# Shaping a minibinder for a zinc- or iron-chelating domain protein

A tryptophan set in a loop is the most distinctive residue of this site, which also offers leucines, prolines and a scattering of charged side chains. The target is a zinc- or iron-chelating domain-containing protein from Pseudomonadota.

Target sequence: MGKKRNKPMERVCDGCTACCDGWVRITIDGQEAWPGHPCPHSTGSGCAIYENRPDDPCRQFWCGWMLPNSPLPDWIKPDEAKVMVLFAKLTWQSLPVDVALPVGKRIPPRALNWLKAFAEREMRPLIWAECIEENGELQKEQLLYAWGPPAFQQAVQQWQAEGRKLW

Starting minibinder, 89 residues: MKTLKDILDALVEKELITEEDAKMYLEIYKDDKKGRKYIKLNGFKDKNGNPATAWIYQRENGELTVISEYSIEPLEEALKKFGINLEDL

Co-folded model of the target and the binder:
Amino acid sequence: MGKKRNKPMERVCDGCTACCDGWVRITIDGQEAWPGHPCPHSTGSGCAIYENRPDDPCRQFWCGWMLPNSPLPDWIKPDEAKVMVLFAKLTWQSLPVDVALPVGKRIPPRALNWLKAFAEREMRPLIWAECIEENGELQKEQLLYAWGPPAFQQAVQQWQAEGRKLW
Amino acid sequence: MKTLKDILDALVEKELITEEDAKMYLEIYKDDKKGRKYIKLNGFKDKNGNPATAWIYQRENGELTVISEYSIEPLEEALKKFGINLEDL
Repeated sequence: MGKKRNKPMERVCDGCTACCDGWVRITIDGQEAWPGHPCPHSTGSGCAIYENRPDDPCRQFWCGWMLPNSPLPDWIKPDEAKVMVLFAKLTWQSLPVDVALPVGKRIPPRALNWLKAFAEREMRPLIWAECIEENGELQKEQLLYAWGPPAFQQAVQQWQAEGRKLW
Repeated sequence: MKTLKDILDALVEKELITEEDAKMYLEIYKDDKKGRKYIKLNGFKDKNGNPATAWIYQRENGELTVISEYSIEPLEEALKKFGINLEDL
């Protein structure tokens, strides 16, 4: 079998189930996953149907840590750093906007600070989320925050007030 | 093709970026001011052939890079998907 010549993916999930566990909102076979409400096929340590995952969304989804040439350091793996980054998920004023989702209630400060510095260095506006907990249960709606120019911050506040679904 | 201007002019000719965006990018690059470093890349498609949004930008090391939700790759590699060899420009 010949060696693949294109840039192969260097990273593997290696036990990470953050997307299957609903830390990004996805719909699989008509059932939605969100924080606290994992995909029905999640076993807590993997996917019960891994070999038969649907192309959309499962086989098409790559978190930002997994992307070829990802600028994220190894320690920002989602299950380790408790943050899942989605690069260039939105556009604002012709700029790519990155999204950072907590794997948990909140993104730990070390990871968030790294992402804010990255956003400033690369001139990429950043949206990050925090889960809302009511009566011990995480809600589908999340609080959104912005790191970027004041006009971008105002735009994100307006999108949140309007109830827009951004991803 | 070796200068930033030569590369951008070729991309405009192939309608992958607009002339306005190329001109604005060159002005920002020359001035080293805190303007936008991203140019929208037209005609980009995801791995299933569906239209997707992508940008060209220059890294601090001078490398031109294409970024999208689905990939981050050197411009040379991204252009091969359009049937374009950068060295032929």

Every structure and every effect on binding described here is computed, not measured. Each design is built on and compared with the current lead, initially the starting sequence.

## The binder's first and third strands

What does E73->D do in the binder's third strand? It is predicted to impair binding severely. E73 only brushes target N69, yet the aspartate version cannot be placed reliably on the target. The charge is unchanged, and so faint a contact does not explain the result.

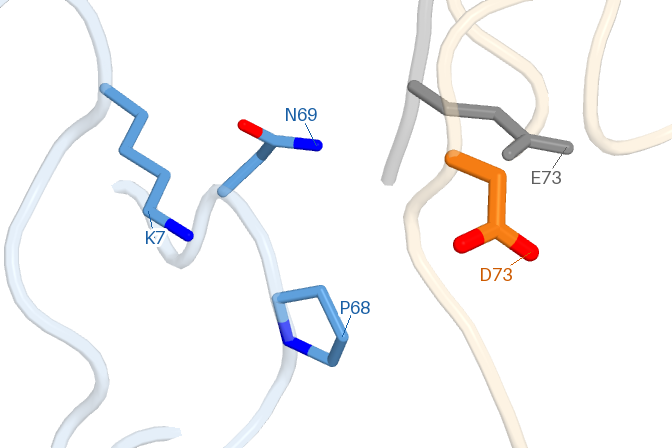
E73->D beside target K7, P68 and N69, with the old side chain in gray, the new one in orange and target residues in blue. Dashes in these pictures mark polar contacts in a single prediction; the discussion ignores those that don't recur across predictions.

How does W55->M fare in the first strand? This substitution is computed to be highly unfavorable. The binder's tryptophan rests against target A88, T91, L95 and P96 and hydrogen-bonds to the backbone of S94. Methionine yields no dependable binding mode, perhaps because a flexible chain cannot cover this patch as a flat ring does.

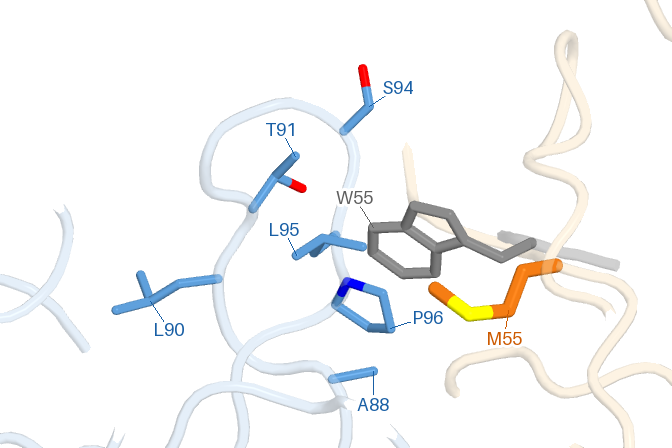
W55->M overlaid on the earlier pose, among target A88, T91, S94, L95 and P96.

What if E73->K reverses a charge on the third strand? Predicted binding is greatly impaired. The glancing contact with target N69 gives way to an uncertain complex. Since aspartate also fares badly, charge alone is unlikely to be the reason.

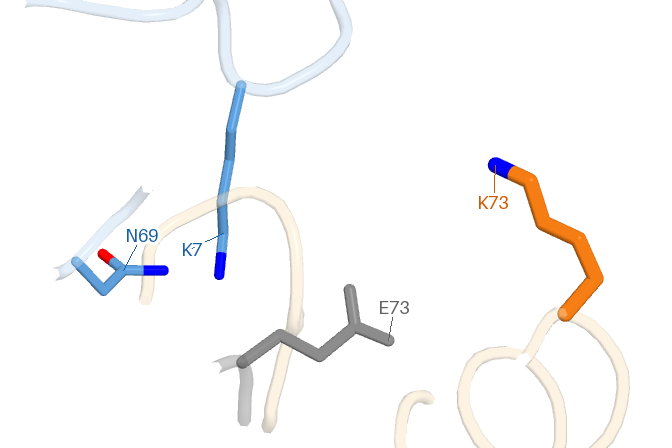
E73->K overlaid on the earlier pose, near target K7 and N69.

And P74->R, one residue along the binder? It too is computed to be very unfavorable. P74 merely grazes target N69, and the arginine design finds no settled position. Proline restricts the backbone, so its role may lie in local shape.

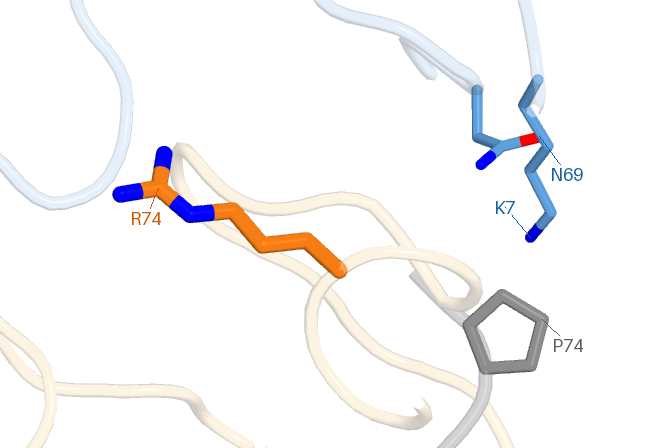
P74->R superimposed on the earlier pose, with target K7 and N69.

## Charged residues around the interface

What comes of K37->P in a binder loop? It is predicted to improve binding, and this design becomes the current lead. The lysine lies against target M123, whereas the proline makes no lasting contact here. Elsewhere, binder E60 is no longer close to the like-charged target E122. Reduced repulsion or a stiffer loop could account for the gain.

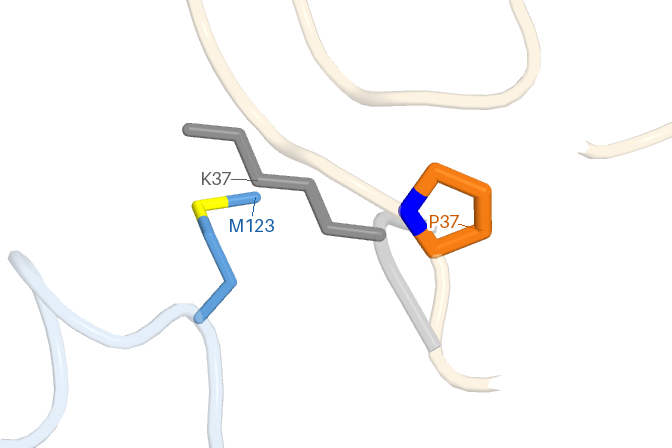
K37->P next to target M123.

With P37 in place, how does the binder take E73->R? The computed effect is strongly unfavorable. Glutamate still skims target N69 in the current lead, while arginine, like lysine before it, leaves the complex poorly defined.

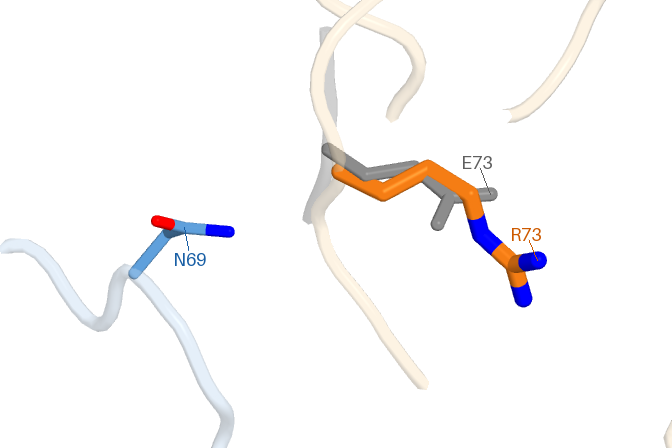
E73->R laid over the earlier pose, beside target N69.

What happens when E60->Q removes a charge from a binder loop? A large impairment of binding is predicted, with no trustworthy arrangement of the two chains. In the current lead, E60 lightly touches target R121. Glutamine is similar in size but neutral, so it may forfeit an attraction to that arginine.

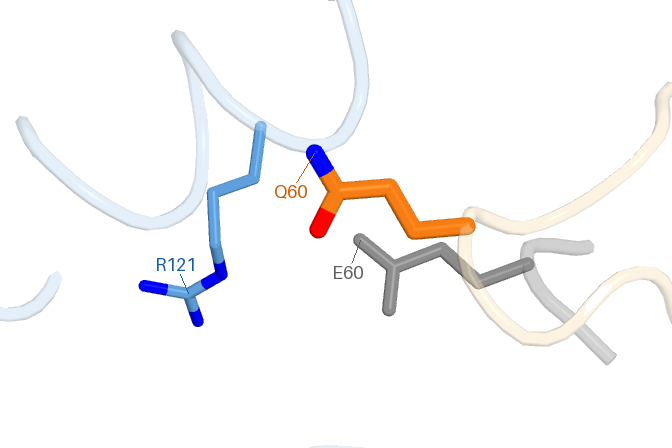
E60->Q with target R121.

How about E69->R, in another binder loop? It is predicted to impair binding sharply. E69 lies against target K89 and forms a salt bridge with it, whereas the arginine design has no clear placement. The likely cause is that a pair of opposite charges becomes two positive ones.

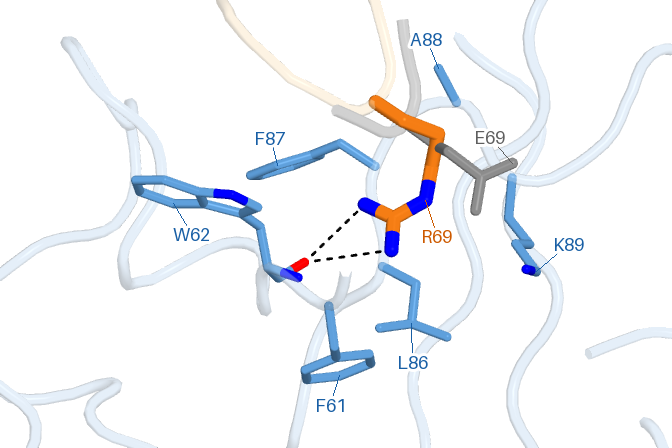
E69->R amid target F61, W62, L86, F87, A88 and K89.

## The binder's third strand and the helix beyond

What is the joint effect of K47->R, I72->T and E77->D on the binder? Together they are computed to be unfavorable, and none is kept. Loop residue K47 brushes target R59, Q60 and W62, while R47 settles against W62. Binder Y38 also gains contact with target M123, and position 77, in the third helix, has no steady partner in either form.

On the third strand, T72 keeps the backbone hydrogen bond to target N69 but loses the isoleucine's packing against L67, P71 and F87. A smaller, polar side chain plausibly suits that greasy patch less well, although this design cannot separate the three substitutions.

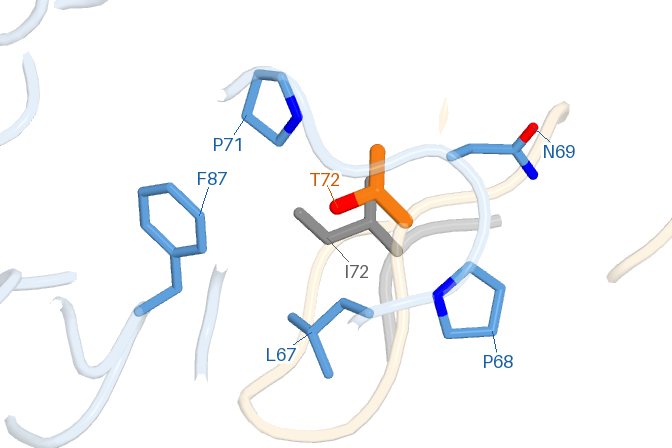
I72->T facing target L67, P68, N69, P71 and F87.

Taken alone, what does E77->R do in that helix? It is computed to be highly unfavorable, leaving the binder's position in doubt. E77 has no persistent contact with the target, so the contacts offer no explanation.

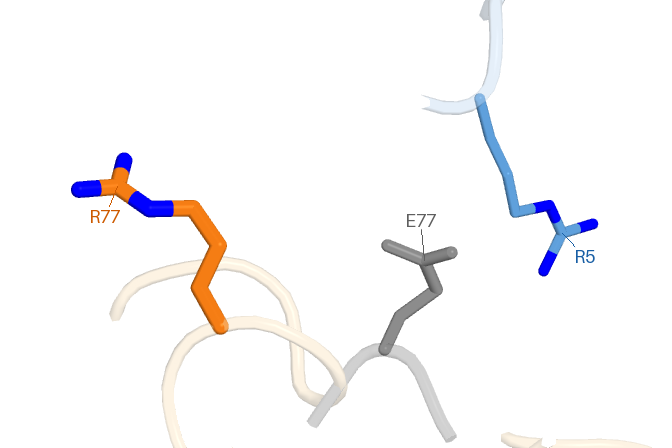
E77->R overlaid on the earlier pose, near target R5.

Back on the third strand, how does P74->V compare? Binding is predicted to be badly impaired. P74 holds no stable target contact in the current lead, yet valine gives no reliable complex. With arginine faring similarly, proline's backbone geometry may be what matters.

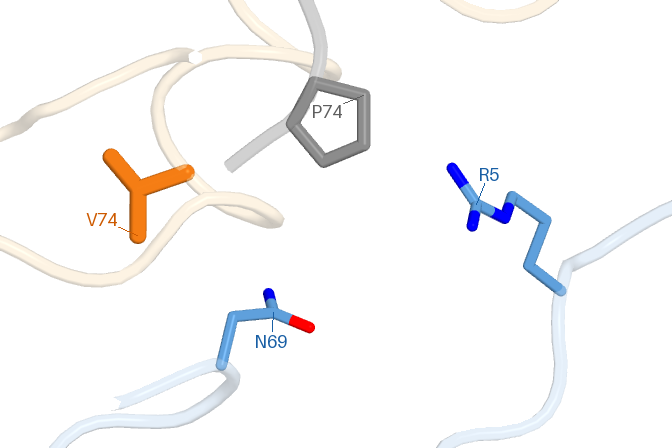
P74->V superimposed on the earlier pose, with target R5 and N69.

What if E73->I puts a hydrophobic side chain on this strand? It is predicted to impair binding, though less drastically than the other replacements here. Both residues just reach target N69. Isoleucine's liking for strands may soften the loss, but the preference for glutamate remains unexplained.

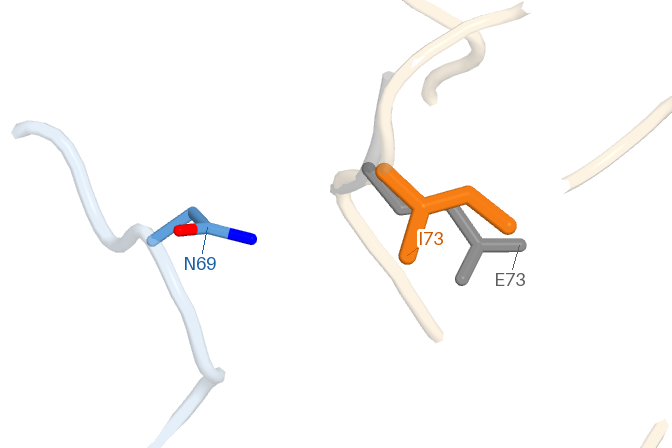
E73->I beside target N69.

## The surfaces around target L95 and N69

How does the binder respond to R36->N, N48->S and W55->F together? The combination is computed to be favorable, and all three join P37 in the current lead. In the loops, R36 only grazes target M123, whereas N36 hydrogen-bonds to the backbone of target S94 and leans on L95. S48 turns a faint contact with target Q60 into a hydrogen bond.

Binder F55 covers target T91, S94, L95 and P96, giving up the tryptophan's contact with A88 and its hydrogen bond to S94. Unlike methionine, it preserves an aromatic face, and N36 may make up for the missing bond. No one substitution can be given the credit.

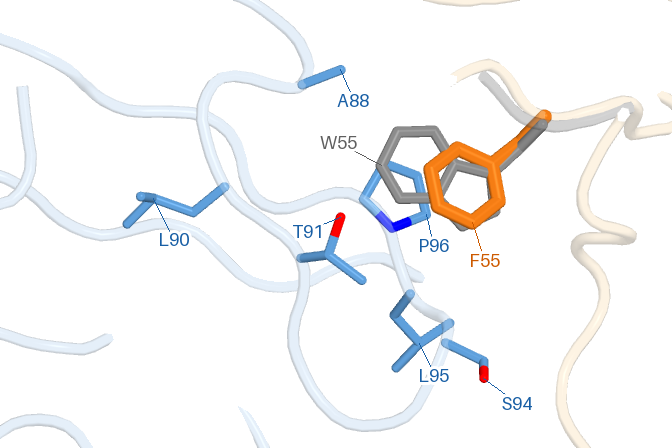
W55->F against target A88, T91, S94, L95 and P96.

What does T65->W bring to the binder's second strand? Predicted binding improves, and the tryptophan is carried forward. Threonine makes no consistent contact, while the much larger ring reaches target N69 and lies against it, probably extending the buried surface.

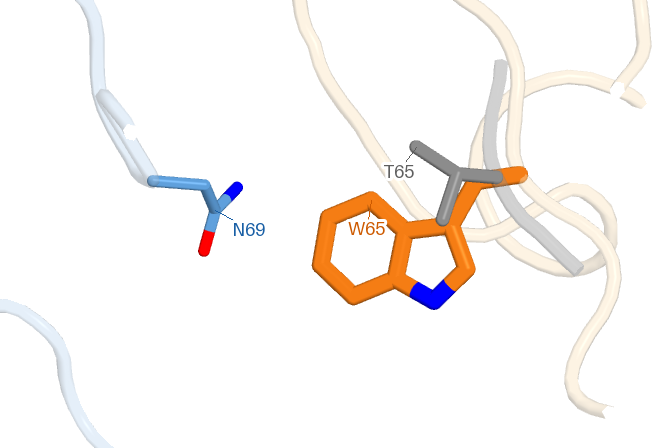
T65->W with target N69.

What follows from Y38->L in a binder loop? It is computed to be strongly unfavorable, so tyrosine stays. Y38 nestles against target L95, P96 and R124, and hydrogen-bonds to R124 and the backbone of E122. The leucine design has no convincing fit, presumably because it lacks both the ring and the hydroxyl.

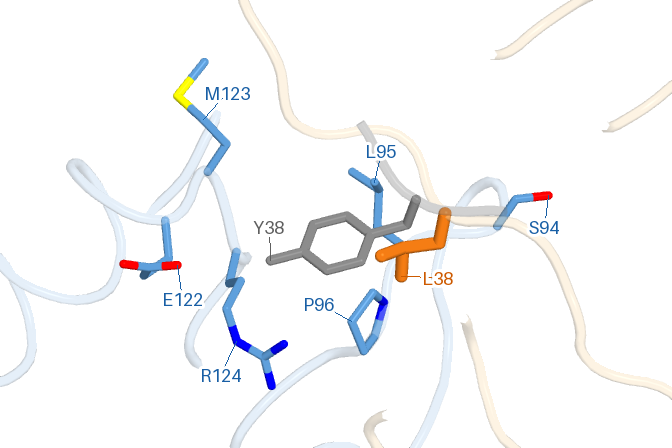
Y38->L among target L95, P96, E122, M123 and R124.

## The whole interface

The best design combines R36->N, K37->P, N48->S, W55->F and T65->W. It is predicted to bind far better than the starting sequence, with a confidently modelled interface in which binder P37 now rests on target M123.

Final sequence: MKTLKDILDALVEKELITEEDAKMYLEIYKDDKKGNPYIKLNGFKDKSGNPATAFIYQRENGELWVISEYSIEPLEEALKKFGINLEDL

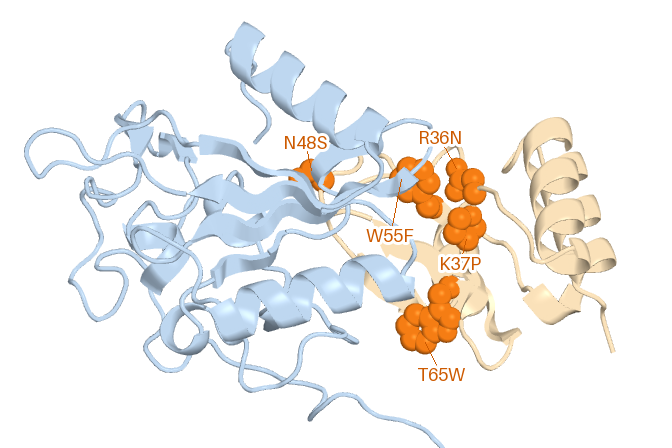
The final complex, with the target in pale blue, the binder in pale orange and side chains that differ from the start as orange spheres.

The predictions favor aromatic side chains over target L95 and P96: tyrosine at binder position 38 and a ring at 55. They also favor a hydrophobic residue such as isoleucine at 72 for target L67, P71 and F87, and glutamate at 69 opposite target K89. Around these, the preferred binder has proline at 37, tryptophan at 65 reaching target N69, and small hydrogen-bonding residues at 36 and 48, a pair tested only alongside F55.

The changes to avoid, by the same predictions, are swapping the rings at binder positions 38 and 55 for nonaromatic chains and placing a positive charge against target K89. Binder E60, E73, P74 and E77 are also best left alone: they touch the target little or not at all, yet every design that replaces one is computed to be unfavorable.